Engineer: The target is a TetR family transcriptional regulator from Bacillota.

Target sequence: MNRKIQMTKRFIRLALFECLKEKDINKITISSLCEKADINRSTFYKYYGSQYDVIKEMEQEVIQLINEQLNDQPKETSFIQLLQFLKSNKETIKIFFECNVDNEFPKQVLALDSINNQLEQVSQNDPYIKNYILFGSLATIQQWIDAGCIKSCEEIANIINHIVGKLVN

Starting binder sequence: SETMTQLRLRAIAAFIFADFELAYDLLKELLPRFAAAAGTPEGQSPDGKRHLAQAQELYDESRERRDYLRSQ

In silico complex, binder last:
């Protein structure tokens, strides 16, 4: 039972990623997704309301995995470790960024305790300063991923940390 | 080089994304590293034992799913 449900969900994910190589998520029909996954629509609707729900479920699992990686290492290395995870998985992470309408996935990643505590400190607990630094950092990371992560994780971290330091000092 | 933790987390990510070929290949590399570490304090720890059990289960499932997909 549990294994059968997980197998079905895994094939739905595989089919969705294959479709996303060729189409934006808003152009993928449930019928075409089900055909590629070799399931009927009623089976899909047992688990999901749309293809966006599949992406959201995957994002939550990835966020939990990132959090495990950050907790396995010294906290002062959290930002560099986050960038290393993003780079190691850049093809899938790029899809998550492209499928997000409200930047929900990137915001959840930066809300992880190890990252958020540093963000609160540098923003001096001002929510407007925090929001500015958050979205500026997200835009920079997005650009880096879109370029194929050509700059090293250290180079990107240094750029972001340098800019943030200039802003708050 | 990539650490055992980094390799394990990459393998779990590949499994989450239903990339069973990649997950299998990564786990095939990872399991011998667990065997080599079995006598170390990390390998003897509760976390080390839990991670080995997880890696073994994901390896078996990745192989099974890869074989199923190839048979289709």
């Amino acid at each position: 039972m549990n294994r059968k449900i997980q197998m079905t969900k895994r094939f739905i994910r595989l089919a969705l990623f294959e479709c996303l190589k060729e189409k934006d998520i808003n152009k993928i029909t449930i019928s075409s997704l089900c055909e590629k996954a070799d399931i009927n629509r009623s089976t899909f609707y047992k688990y999901y309301g749309s293809q966006y729900d599949v992406i959201k479920e995957m994002e939550q699992e990835v966020i939990q995995l990132i959090n495990e990686q950050l907790n396995d290492q010294p906290k002062e290395t959290s930002f560099i470790q986050l960038l290393q995870f993003l780079k190691s998985n850049k093809e899938t992470i790029k899809i998550f960024f492209e499928c997000n309408v409200d930047n929900e996935f990137p915001k959840q990643v930066l809300a992880l305790d190890s990252i958020n505590n540093q963000l609160e400190q540098v923003s001096q607990n001002d929510p407007y300063i925090k929001n500015y630094i958050l979205f500026g950092s997200l835009a920079t990371i997005q650009q880096w991923i879109d370029a194929g992560c050509i700059k090293s994780c250290e180079e990107i971290a240094n750029i972001i940390n340098h800019i943030v330091g200039k802003l708050v000092n | 080089s990539e650490t055992m933790t980094q390799l394990r987390l990459r393998a779990i990510a590949a499994f989450i994304f239903a990339d069973f070929e990649l997950a299998y290949d990564l786990l095939k590399e990872l399991l011998p590293r667990f065997a080599a570490a079995a006598g170390t304090p990390e390998g003897q720890s509760p976390d080390g034992k839990r991670h080995l059990a997880q890696a073994q289960e994901l390896y078996d499932e990745s192989r099974e799913r890869r074989d199923y997909l190839r048979s289709q």

Analyst: All structures and binding effects here are computed predictions, not laboratory measurements.

Engineer: How would you classify the binder's L9A, F17S variant: affinity-enhancing, affinity-reducing or neutral?

Analyst: Affinity-reducing, by prediction. On the binder's first helix, Leu9 lies against target Leu65, Glu68 and Gln69, while Phe17 nestles among target Phe17, Met58, Val62, Thr92 and Phe96. With both shortened, no reliable bound arrangement emerges. Lost hydrophobic contact may be responsible, but neither substitution is isolated. The start remains our reference.

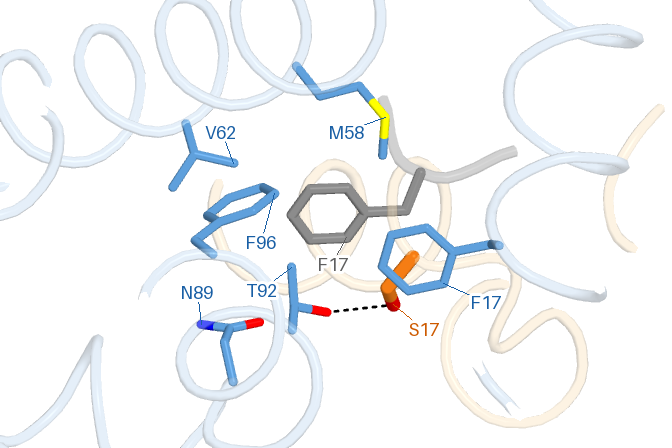
Binder F17S near target Phe17, Met58 and Phe96, with the old side chain gray, the new one orange and target residues blue. The close-ups each come from a single predicted structure, whose polar contacts are dashed; the discussion ignores those that don't recur across predictions.

Engineer: Gain, loss or no change from I16W with F17V?

Analyst: A predicted loss. Binder Ile16 normally touches target Glu61 and makes a backbone hydrogen bond to target Arg13. This design enlarges that residue and shrinks its neighbor, but its placement is too uncertain for contacts to explain the result.

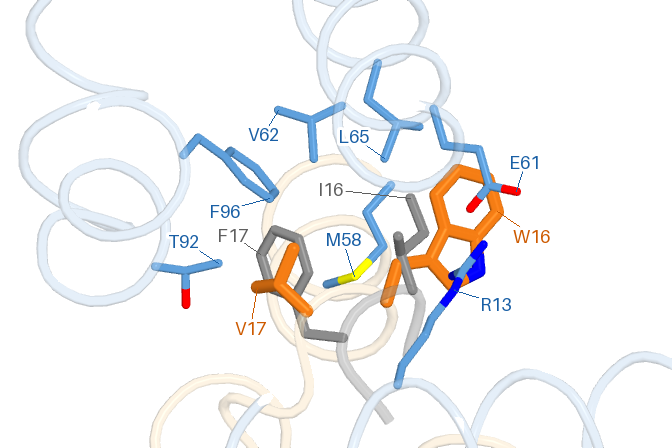
Binder I16W and F17V near target Arg13, Met58, Glu61 and Phe96.

Engineer: Will the target be bound less tightly after Q6D and F17L?

Analyst: Yes, less tightly, as modelled. Binder Gln6, also on the first helix, only grazes target Gln84. Aspartate adds a charge there, while leucine removes the aromatic ring at 17. The complex is again uncertain, leaving the cause open.

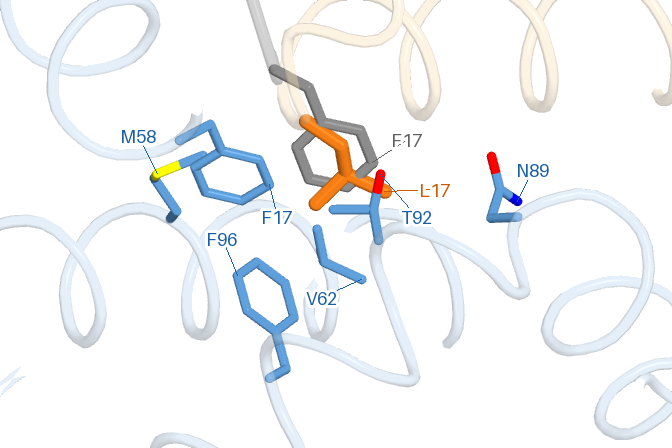
Binder F17L near target Phe17, Met58, Val62 and Phe96.

Engineer: Is A13V deleterious to binding?

Analyst: No, it is predicted to be highly advantageous. Binder Ala13 scarcely reaches target Leu65 and Asn89, whereas valine rests against target Phe85, Asn89 and Thr92. Its extra methyl groups probably fill spare space. Nearby, binder Ile16 gains target Met58 and Val62, and binder Phe17 trades target Val62 for Ile95. This becomes the reference.

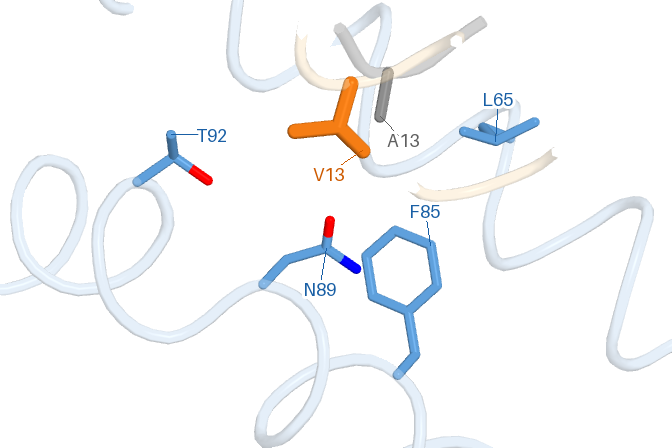
Binder A13V near target Leu65, Phe85, Asn89 and Thr92.

Engineer: I'm deciding whether to order F17V on that background. Does it bind better or worse?

Analyst: Better; computed binding improves. Valine keeps contact with target Phe17, Met58 and Phe96, giving up Thr92 and Ile95. With binder Val13 now against Thr92, a compact side chain may fit more comfortably. The earlier design containing F17V had Ala13 and Trp16, so it never tested valine alone. The reference now carries A13V and F17V.

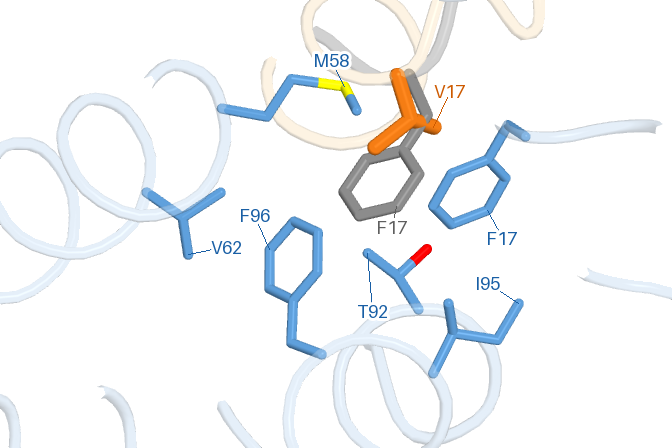
Binder F17V near target Phe17, Met58, Thr92, Ile95 and Phe96.

Engineer: Would you expect L9Y to help engage the target?

Analyst: No, predicted engagement seems unaffected. Tyrosine retains leucine's contacts with target Leu65, Gln69 and Phe85, adding hydrogen bonds to Asp72 and the Gln69 backbone. Those bonds may only repay the cost of displacing water. Leu9 stays.

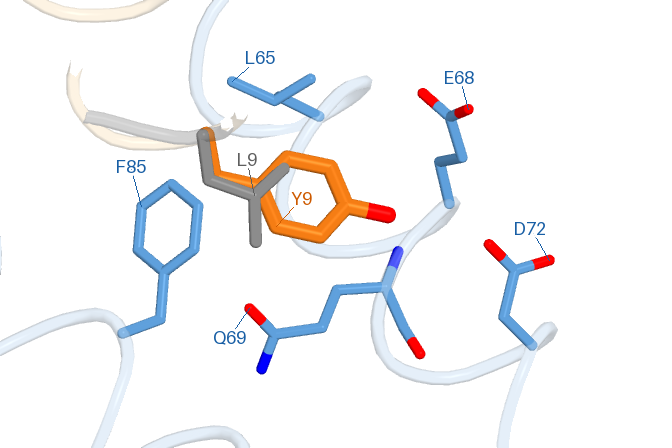
Binder L9Y near target Leu65, Gln69, Asp72 and Phe85.

Engineer: Is I16K affinity-enhancing, affinity-reducing or neutral?

Analyst: Affinity-reducing, in the prediction. Lysine keeps the backbone bond to target Arg13 and forms a salt bridge with Glu61, but loses isoleucine's contacts with Met58 and Val62. Packing also shifts elsewhere, with binder Val17 leaving target Phe17. The charge pair apparently cannot replace the nonpolar contact.

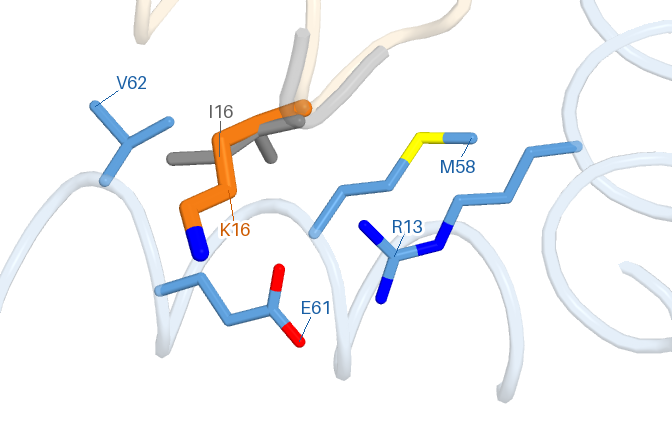
Binder I16K near target Arg13, Met58, Glu61 and Val62.

Engineer: Gain, loss or no change from L9T?

Analyst: Essentially no change is predicted, so the reference stands. The smaller threonine still meets target Phe85 but no longer Leu65 or Gln69, suggesting that leucine's contacts there contribute little.

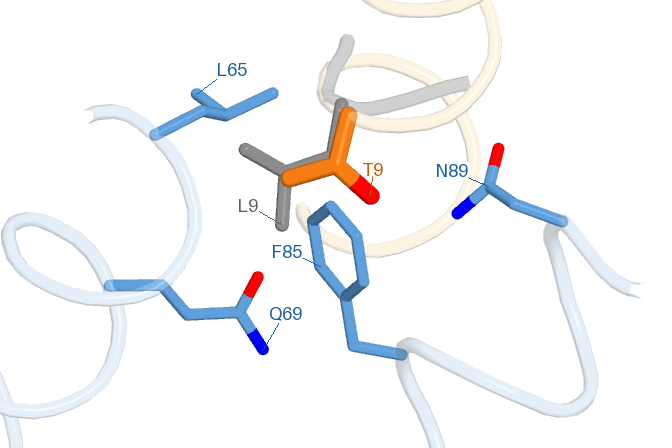
Binder L9T near target Leu65, Gln69 and Phe85.

Engineer: Will the target be held less tightly after A18I?

Analyst: Yes, a looser hold is expected. Binder Ala18 sits in the loop after the first helix, against target Arg13 and Leu14. Isoleucine also reaches target Arg10, but binder Phe20 loses that same arginine and binder Val17 loses target Met58. The added bulk may displace its neighbors.

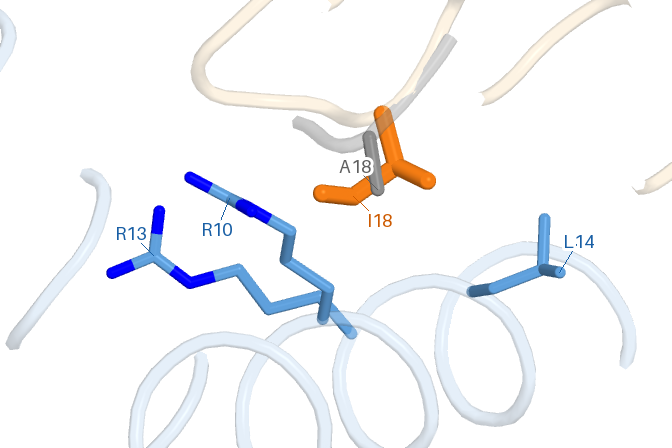
Binder A18I near target Arg10, Arg13 and Leu14.

Engineer: Is L9N with E61M deleterious?

Analyst: Yes, deleterious to modelled binding. Asparagine hydrogen-bonds to target Gln69 and keeps Phe85 but drops Leu65. On the binder's third helix, Glu61 just brushes target Arg10, and methionine finds no lasting partner. Burying a polar amide or removing a charge near arginine could each cost something; this design cannot separate them.

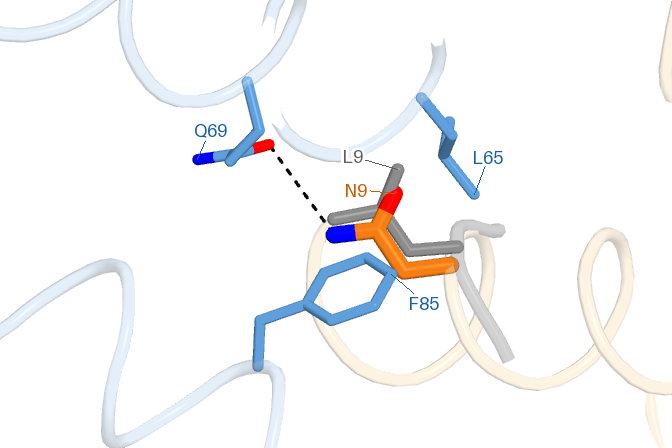
Binder L9N near target Leu65, Gln69 and Phe85.

Engineer: Suppose I order I16Q with E64H. Better or worse than the reference?

Analyst: Far worse; predicted binding drops sharply. Like lysine, glutamine at 16 keeps target Arg13 and Glu61 but loses Met58 and Val62. Histidine removes the salt bridge from binder Glu64, on the third helix, to target Arg3. Binder Val17 also loses target Phe96. Both substitutions may contribute, despite a salt bridge gained between binder Arg8 and target Glu68.

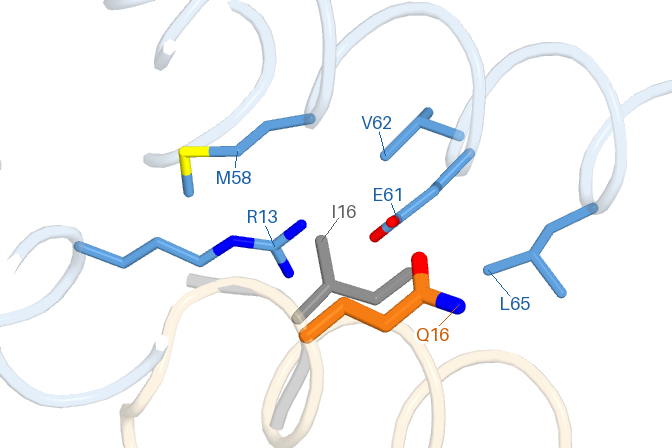
Binder I16Q near target Arg13, Met58, Glu61 and Val62.

Engineer: Would you expect V17L to help?

Analyst: No, it is expected to hinder engagement. Leucine still touches target Phe17 and Met58 but exchanges Phe96 for Thr92. Both side chains are hydrophobic, so shape probably decides: alongside binder Val13, valine fares better than either leucine or phenylalanine.

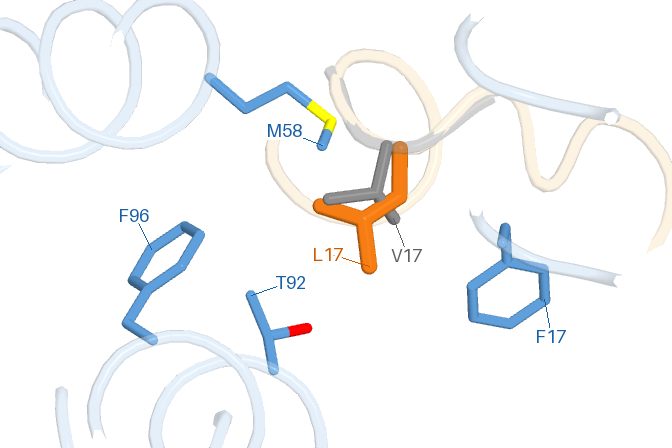
Binder V17L near target Phe17, Met58, Thr92 and Phe96.

Engineer: How does L9G with D47R classify: enhancing, reducing or neutral?

Analyst: Affinity-enhancing, as computed. Binder Asp47, on the third helix, sits near the like-charged target Asp72; arginine lies against it and forms a salt bridge. Glycine gives up nearly all of leucine's packing, while binder Thr5 gains a backbone hydrogen bond to target Gln69 and binder Arg8 pairs with target Glu68. Turning repulsion into attraction is a plausible cause, though neither substitution is tested alone. Both enter the reference.

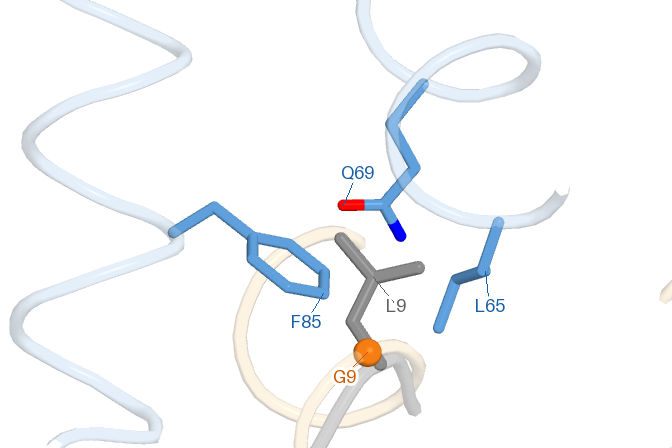
Binder L9G near target Leu65, Gln69 and Phe85.

Engineer: Gain, loss or no change from R8K with R10N?

Analyst: A large predicted loss. On the binder's first helix, lysine fails to keep Arg8's salt bridge with target Glu68, perhaps because its reach is shorter. Asparagine at 10 replaces contact with target Ser88 by a hydrogen bond to Asn89. Binder Glu61 also loses its salt bridge to target Arg10. Each substitution's share is unknown.

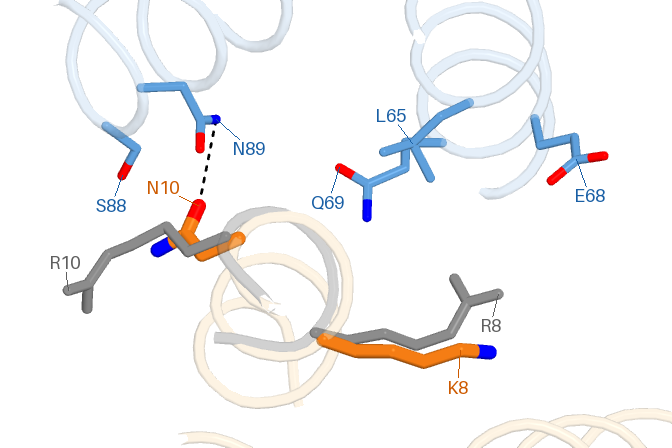
Binder R8K and R10N near target Glu68, Ser88 and Asn89.

Engineer: Will the target be bound less tightly after H51R?

Analyst: No, about equally tightly, by prediction. Binder His51, on the third helix, hardly meets target Glu68 and Asp72, while arginine forms salt bridges with both. However, binder Arg47 loses its packing against Asp72, and both acids already have partners, so another arginine may be redundant. His51 stays.

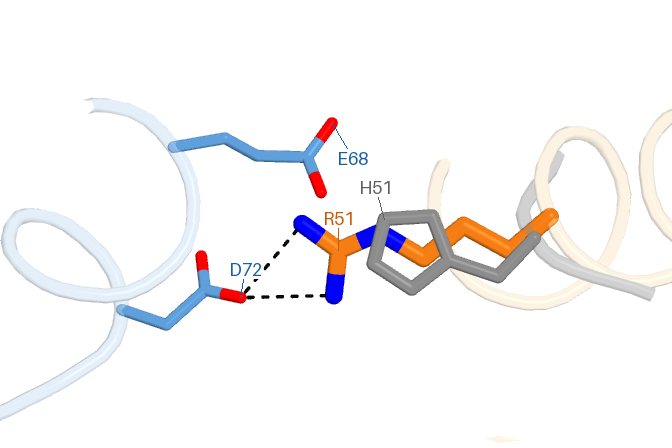
Binder H51R near target Glu68 and Asp72.

Engineer: Which design ranks best overall?

Analyst: The one carrying L9G, A13V, F17V and D47R. It is predicted to bind far better than the start, with a confidently modelled interface.

Its sequence is: SETMTQLRGRAIVAFIVADFELAYDLLKELLPRFAAAAGTPEGQSPRGKRHLAQAQELYDESRERRDYLRSQ

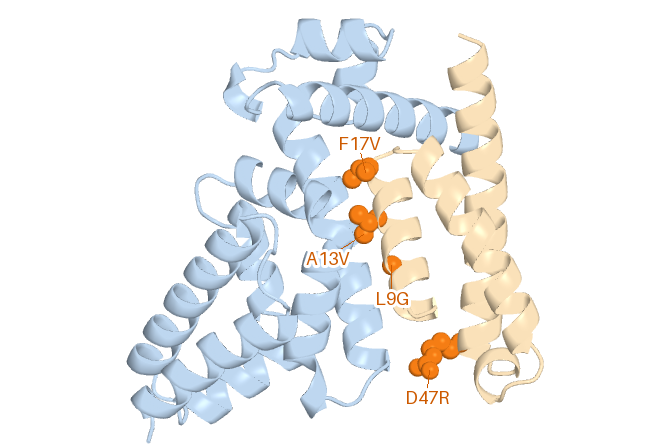
The whole final complex, with the target pale blue, the binder pale orange and the side chains that differ from the start as orange spheres.

Engineer: What does this target want from a binder?

Analyst: The predictions favor branched hydrophobic side chains on the binder's first helix: Val13 against target Phe85, Asn89 and Thr92; Ile16 against target Met58 and Val62; and, alongside Val13, a compact Val17 against target Phe17 and Met58. A small alanine suits loop position 18.

Around that core, they favor designs pairing binder Arg8 with target Glu68 and binder Arg47 with target Asp72, and retaining binder Arg10, Glu61 and Glu64, although that evidence comes from paired substitutions. Binder position 9 tolerates several sizes, including glycine together with Arg47.

They disfavor polar replacements at 16, more bulk than valine at 17 in this background, and isoleucine at 18. Extra hydrogen bonds from position 9 or salt bridges from position 51 bring no clear predicted gain.